Designing a nanobody against a YozE SAM-like domain

How can a binder cover hydrophobic groups on a protein while also satisfying the charged and polar groups around them? This is the problem posed by our site on a YozE SAM-like domain-containing protein from Streptomyces. Its helices and loops mix leucine, phenylalanine, valine and alanine with arginines, asparagines and acidic residues, which are costly to take out of water without a new partner.

The target sequence is: MNDTADFTRWLKSHTDELNRLGSFARAVANDPHWPAAATVETYREYLEGRGAAPEVIDTLRQAWNEFQHQPHSH

The starting binder, a nanobody of 118 residues, is: ELQLVESGGGLVQAGGSLTVSCAASGFIDIGDELHWSRQAPGKERELVATIAPDDGTNYADTVKGRFTISRDNAKNTLYLQMNSLKPEDTAMYYCARWNIFRGGDLYWGQGTQVTVSG

The two are predicted to dock like this:
């Protein structure tokens, strides 16, 4: 299993950023119930089940897209 | 409903200190991340400091070592202590709340003006 592909691990590497991604990362780091290594659909279902607003779901989608493209940081 | 009102701004000389405050008129949730942002004339609003529910703090590089964010949950008040102020810190200062599970609860008041002369 490739730990470098873990979305949650990748997200937590952004916890000192002063932007939307950073805020999302810190919220995830502070949530003891955040699902373990899973698909974006599992994360979306979790957030929606907790009553997350559409803006939060959009933030998840944008973060997932950035995670999927992280090899482009040449 | 949560409302956030900034105060404490003013005119201060370079090298001086000032504390700005943000009073909440409602309950600040344990899950809230609280922010200070600023906007100087002709520039985009920039995030200056954050404080997470576990009291973890983050600062913009331009203010590290000079600014301190804090909160008093008993008073529902967020603070930004600004030391060693520079003319470049001149801006309208805004507080905000962000919560992953409540997305749309960001409230921005009219801000409080900090002007650093010298």
């Amino acid at each position: 299993m490739n730990d470098t592909a873990d979305f949650t691990r990748w997200l937590k590497s952004h916890t000192d950023e002063l932007n939307r991604l950073g805020s999302f990362a810190r919220a995830v780091a502070n949530d003891p119930h955040w699902p373990a290594a899973a698909t974006v659909e599992t994360y979306r279902e979790y957030l929606e089940g907790r009553g997350a607003a559409p803006e939060v779901i959009d933030t998840l989608r944008q973060a997932w897209n950035e995670f999927q493209h992280q090899p482009h940081s040449h | 409903e949560l409302q956030l009102v900034e105060s404490g701004g003013g005119l201060v000389q370079a090298g001086g200190s000032l504390t700005v405050s943000c009073a909440a008129s409602g309950f600040i949730d344990i899950g809230d991340e609280l922010h200070w942002s600023r906007q100087a004339p002709g520039k985009e609003r920039e995030l200056v400091a954050t404080i997470a529910p576990d009291d973890g703090t983050n600062y913009a590089d331009t203010v590290k070592g000079r600014f301190t964010i804090s909160r008093d949950n008993a008073k529902n008040t967020l603070y930004l202590q600004m030391n060693s102020l520079k003319p470049e810190d001149t801006a309208m200062y805004y507080c905000a709340r962000w919560n992953i599970f409540r997305g749309g609860d960001l409230y921005w008041g009219q801000g409080t003006q900090v002007t650093v002369s010298g």

All structures and binding effects here are computed predictions, and experiments might show something different. Residues are numbered sequentially along each chain, without an antibody numbering scheme.

At the start, the binder's CDR3 loop rests W98 on target S23 and F24, I100 on target F24, A27, L47 and V56, and F101 on target L47 and R50. In CDR1, E33 hydrogen-bonds to target S23 and forms a salt bridge with target R26. Binder L47 and T50 lie against target L18, and binder D54 against target N30. Each step makes substitutions in the best binder so far, called the template.

Step 1 makes A52→F/R102→Y. Of the starting design and this variant, the better predicted binder is the variant. In CDR2, the alanine only grazes target N30, whereas the phenylalanine lies against target R26 and N30, plausibly giving those long side chains a broad, flat support. Binder position 102 goes from no steady contact to brushing target A53. The pose also shifts: framework S37 and R45 meet target L18 and framework L47 meets target R26, while binder E33 leaves target S23 and binder I100 leaves target F24. Neither substitution can be credited alone, and both enter the template.

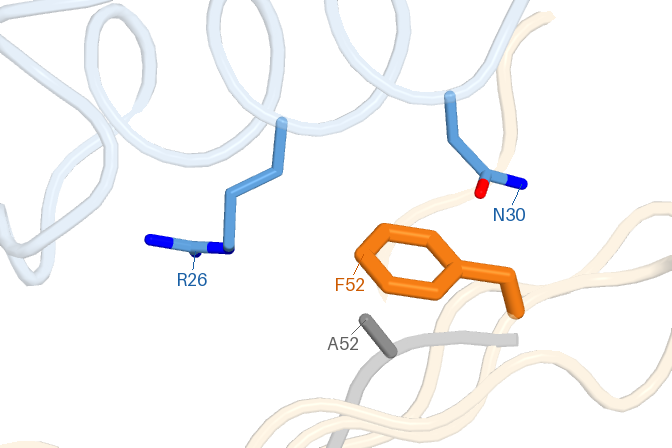
A52→F beside target R26 and N30, with the old side chain gray, the new one orange and target residues blue. The close-ups each come from a single predicted structure, whose polar contacts are dashed; a bond that most other predictions lack is treated as absent in the text.

Step 2 makes E33→H/W98→L/Y102→F/G103→F, and predicted binding deteriorates sharply. No reliable pose emerges, so we can reason only from the old contacts. Binder E33 pairs with target R26, and W98 spans target S23, F24, A27 and V56, an area leucine is unlikely to cover. Any of the four substitutions could contribute, and none is kept.

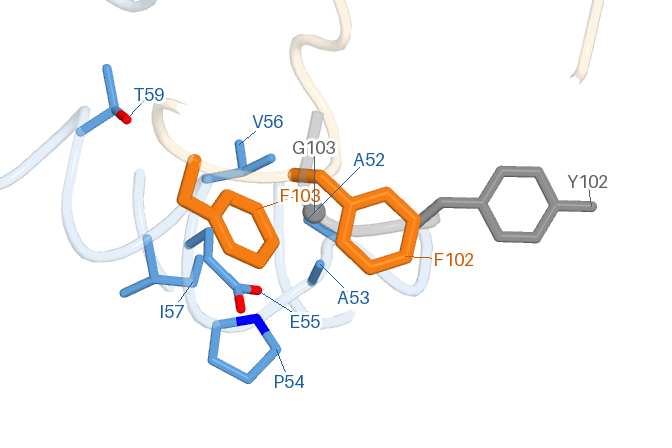
G103→F and Y102→F, laid onto the template's pose, near target A52, A53, E55 and V56.

Step 3 tries F52→T/F101→N/G103→L/D105→Y, and modelled binding drops. Threonine retains only a light touch on target R26, and Y105 exchanges a salt bridge with target R20 for a backbone hydrogen bond to target E55. N101 trades packing on target G51 for a hydrogen bond to target R50, while L103 makes only glancing contacts. The pose shifts, adding some loop contacts but losing the framework contacts gained in step 1. The losses seem to outweigh the gains, and the template stands.

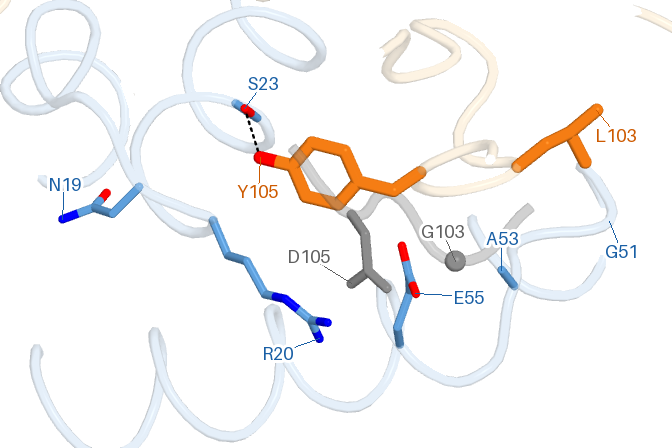
D105→Y and G103→L near target R20, G51, A53 and E55.

If you make E33→L/F52→A, as in step 4, predicted binding goes down steeply. The variant cannot be placed with confidence and is set aside. Both old side chains contact target R26, so removing its charge partner and its aromatic neighbour together is a plausible cause.

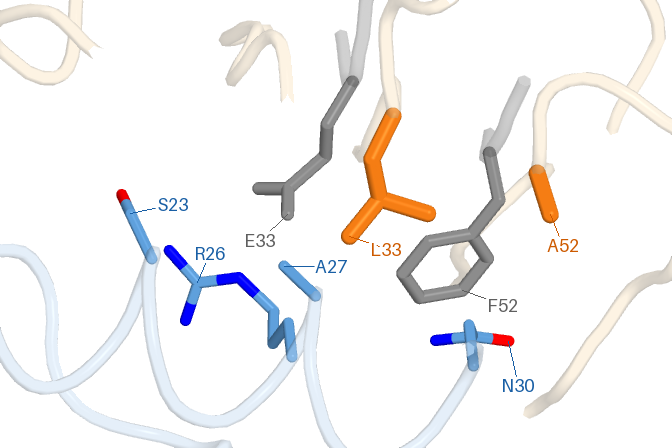
E33→L and F52→A with target S23, R26, A27 and N30.

In step 5, E33→Q/G103→T is predicted to strongly disfavor complex formation. Again there is no dependable pose. Glutamine removes the charge that pairs with target R26, and threonine adds a branched side chain where glycine skims target R20, A53 and E55. This step cannot separate the two effects, and the template is unchanged.

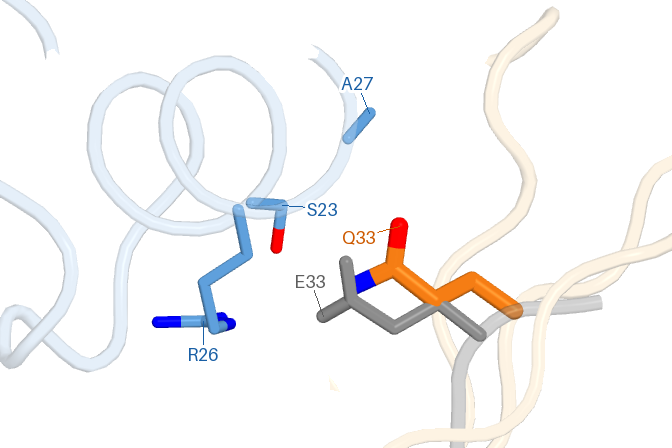
E33→Q with target S23, R26 and A27.

Against the template, the D54→N/L106→I variant of step 6 wins on predicted affinity. The direct contacts hardly explain why: binder residue 54 still hydrogen-bonds to target N30, and residue 106 still rests on target N19. A backbone hydrogen bond does appear between binder G104 and target R20, suggesting that CDR3 settles a little differently. Both substitutions are carried forward.

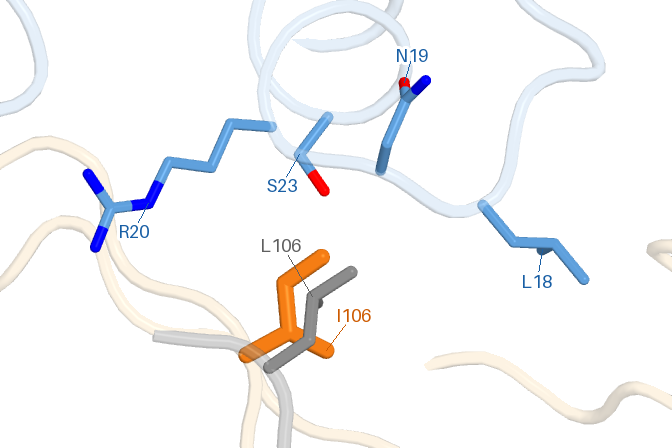
L106→I among target L18, N19, R20 and S23.

Step 7 makes G104→Y/I106→D. Of template and variant, the better predicted binder is the template, by far. The tyrosine lies against target R20, S23 and E55 and forms hydrogen bonds with target E55 and T59. However, the glycine's backbone bond to R20 goes, D106 loses hold of target N19, and framework W108 leaves target L18. A residue can gain contacts while the interface as a whole suffers.

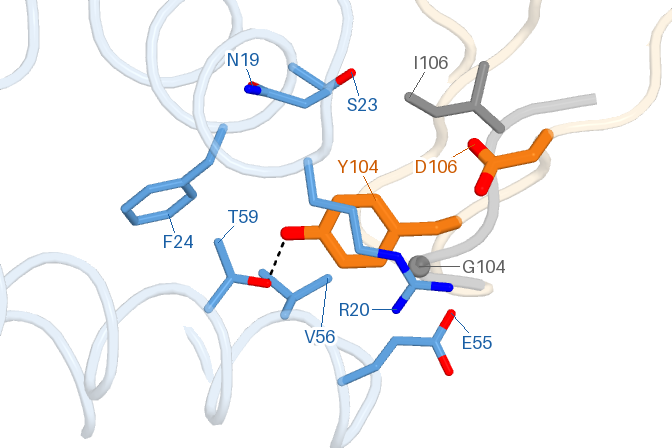
G104→Y and I106→D near target N19, R20, S23, E55 and T59.

For the D105→N variant of step 8, predicted binding persists essentially unchanged. The salt bridge to target R20 becomes a hydrogen bond, so a negative charge appears dispensable here, perhaps because a neutral amide is cheaper to remove from water. The template retains D105.

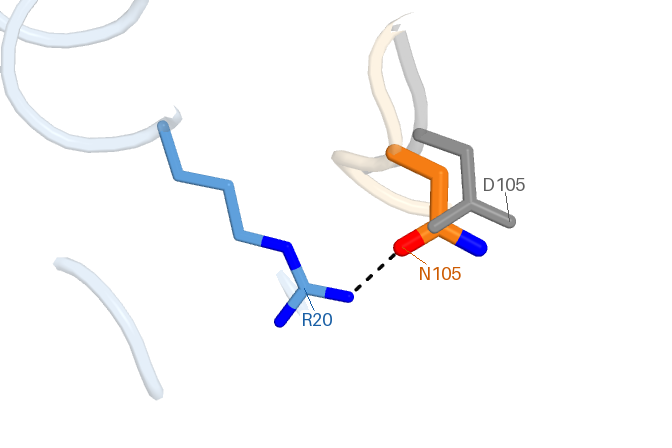
D105→N beside target R20.

Step 9 tries E33→Q alone, and modelled binding rises. In place of the salt bridge and packing with target R26, glutamine hydrogen-bonds to both R26 and the backbone of target S23. An amide can donate as well as accept hydrogen bonds, which may suit this spot better than a carboxylate. Q33 joins the template. Suspicion for step 5 now falls on G103→T, although the template has changed in between.

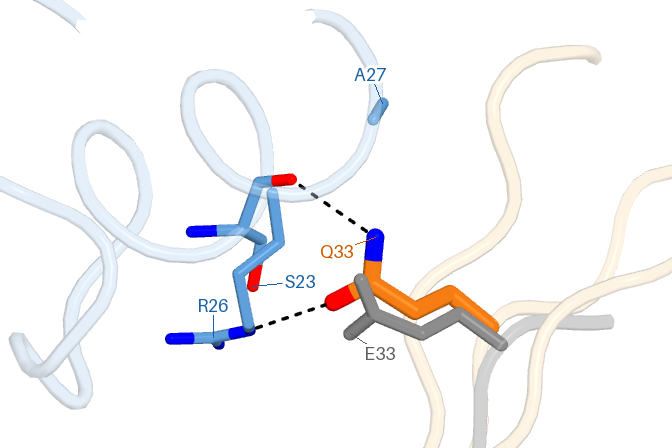
E33→Q beside target S23, R26 and A27.

If you make Y102→T, as in step 10, predicted binding stays about where it is. Tyrosine only brushes target A53, and threonine only brushes target A53 and E55, so the ring seems to contribute little. The substitution is not adopted in this step.

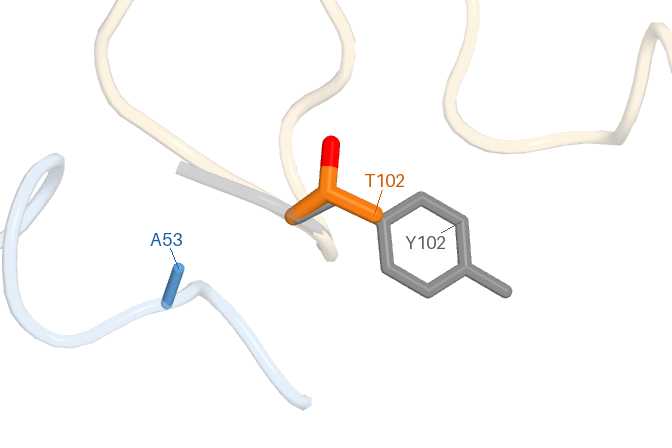
Y102→T beside target A53.

In step 11, H35→V/G104→E is expected to disfavor complex formation heavily. Valine loses the histidine's light touch on target L18. Glutamate gives up the glycine's backbone bond to target R20 and sits near target E55, where like charges may repel. Binder W98 also loses target F24, and a new contact between framework L47 and target D16 apparently does not compensate. The template stands.

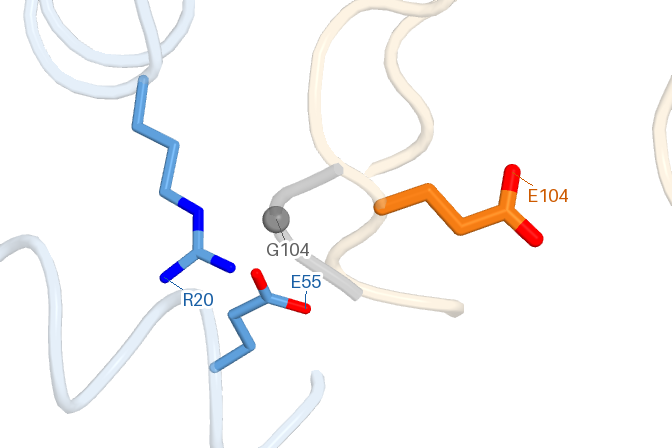
G104→E with target R20 and E55.

Against the template, the G56→N/Y102→T/G103→D/D105→Y variant of step 12 wins on computed affinity. Binder N56 hydrogen-bonds to target N30, where glycine had no steady contact. Y105 replaces the salt bridge by lying against target R20 and E55, and I106 now reaches R20 too. T102 and D103 remain peripheral. The added hydrogen bond and packing are plausible causes, but neither is isolated, and Y105 also appears in the unfavorable combination of step 3. All four substitutions enter the template.

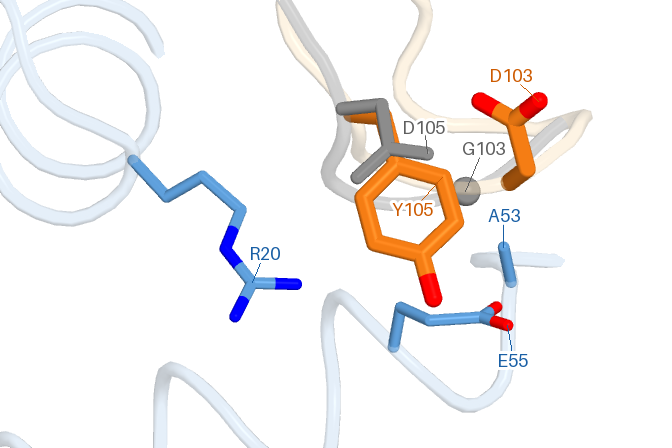
D105→Y and G103→D with target R20, A53 and E55.

Step 13 makes I106→V. Of template and variant, the better predicted binder is the template. Isoleucine sits against target N19 and R20, whereas valine, one carbon smaller, only grazes target N19 and S23. This single substitution suggests that reach matters at this position.

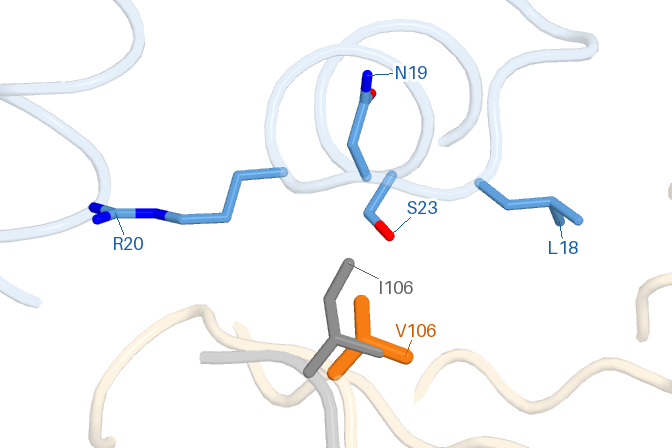
I106→V among target L18, N19, R20 and S23.

For the G104→V/I106→S variant of step 14, predicted binding deteriorates greatly. Neither new residue holds a steady contact, so the packing on target N19 and R20 is lost, and binder I100 also leaves target A52. Binder D103 gains a salt bridge with target R20 but approaches the like charge of target E55. Lost packing and a less flexible loop may both contribute, and neither substitution is kept.

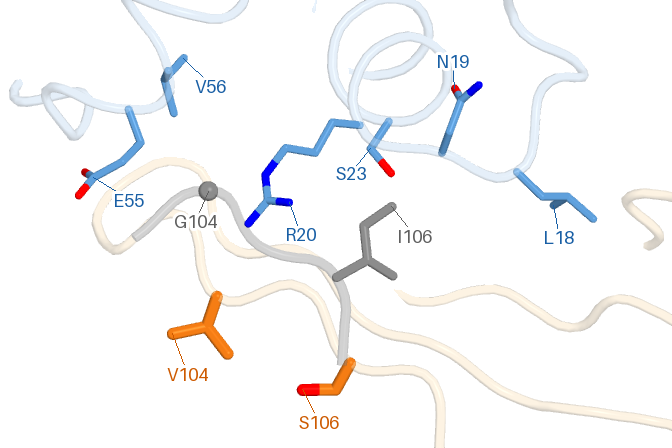
I106→S and G104→V near target N19, R20, E55 and V56.

Step 15 tries I100→M, and modelled binding holds about steady. Methionine gives up packing on target A52 but preserves both the contact with target V56 and the backbone-to-backbone hydrogen bond with target A53. Either hydrophobic side chain seems adequate, and I100 stays.

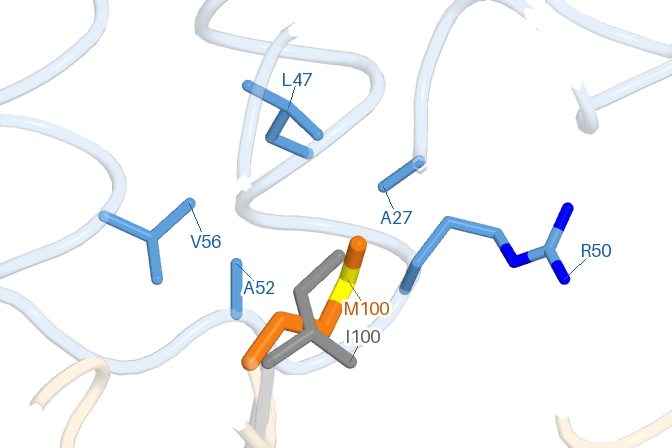
I100→M among target A27, L47, R50, A52 and V56.

If you make F52→K/N56→H/G104→N/I106→L, as in step 16, predicted binding goes far down. With no trustworthy pose, the cause is uncertain. Lysine would put a positive charge where the ring meets target R26, histidine might lose the hydrogen bond to target N30, and the CDR3 segment near target R20 changes as well. The variant is set aside.

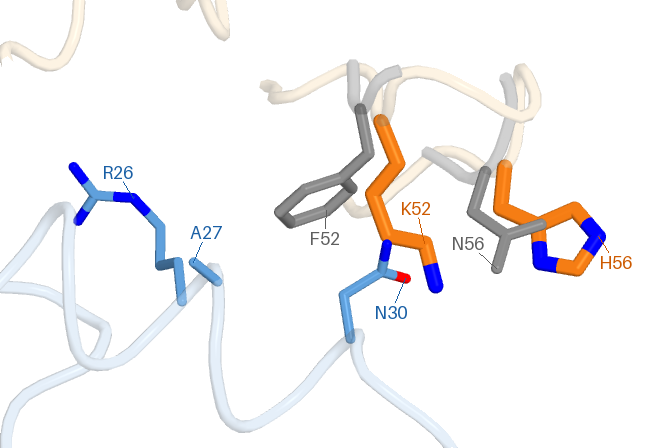
F52→K and N56→H, laid onto the template's pose, with target R26, A27 and N30.

The best design overall is the template from step 12, which carries E33→Q/A52→F/D54→N/G56→N/R102→T/G103→D/D105→Y/L106→I relative to the start. It is predicted to bind far better than the starting nanobody, and its interface is modelled with confidence.

Its sequence is: ELQLVESGGGLVQAGGSLTVSCAASGFIDIGDQLHWSRQAPGKERELVATIFPNDNTNYADTVKGRFTISRDNAKNTLYLQMNSLKPEDTAMYYCARWNIFTDGYIYWGQGTQVTVSG

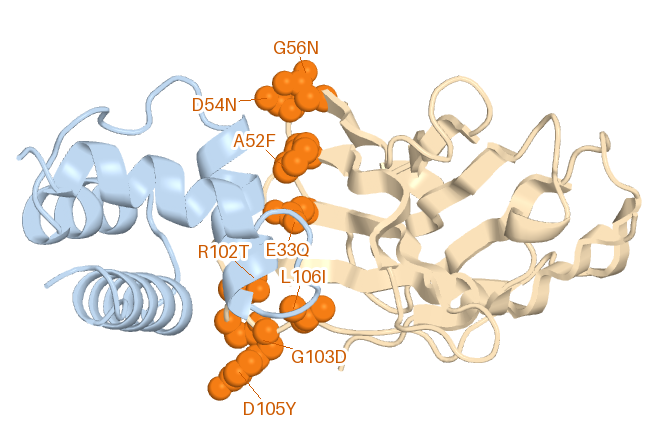
The whole final complex, with the target pale blue, the binder pale orange and side chains that differ from the start as orange spheres.

What, then, does this target want? Along the helix bearing target S23, R26 and N30, the predictions favor neutral amides at binder positions 33, 54 and 56 and an aromatic ring at 52, although only Q33 is tested alone. The hydrophobic centre around target F24, A27 and V56 is covered by binder W98, with isoleucine or methionine at 100 and F101 on the neighbouring target loop. Around target N19, R20 and E55, the favored design uses the packing of Y105 and I106, while framework S37, R45, L47 and W108 surround target L18. Binder position 102 accepts tyrosine or threonine.

The predictions argue against shortening I106 and, with less certainty, against making it polar, replacing F52 or W98, or putting threonine or a large hydrophobic residue at binder position 103. They also favor keeping binder G104: every variant that replaces it fares far worse, though each carries other substitutions too.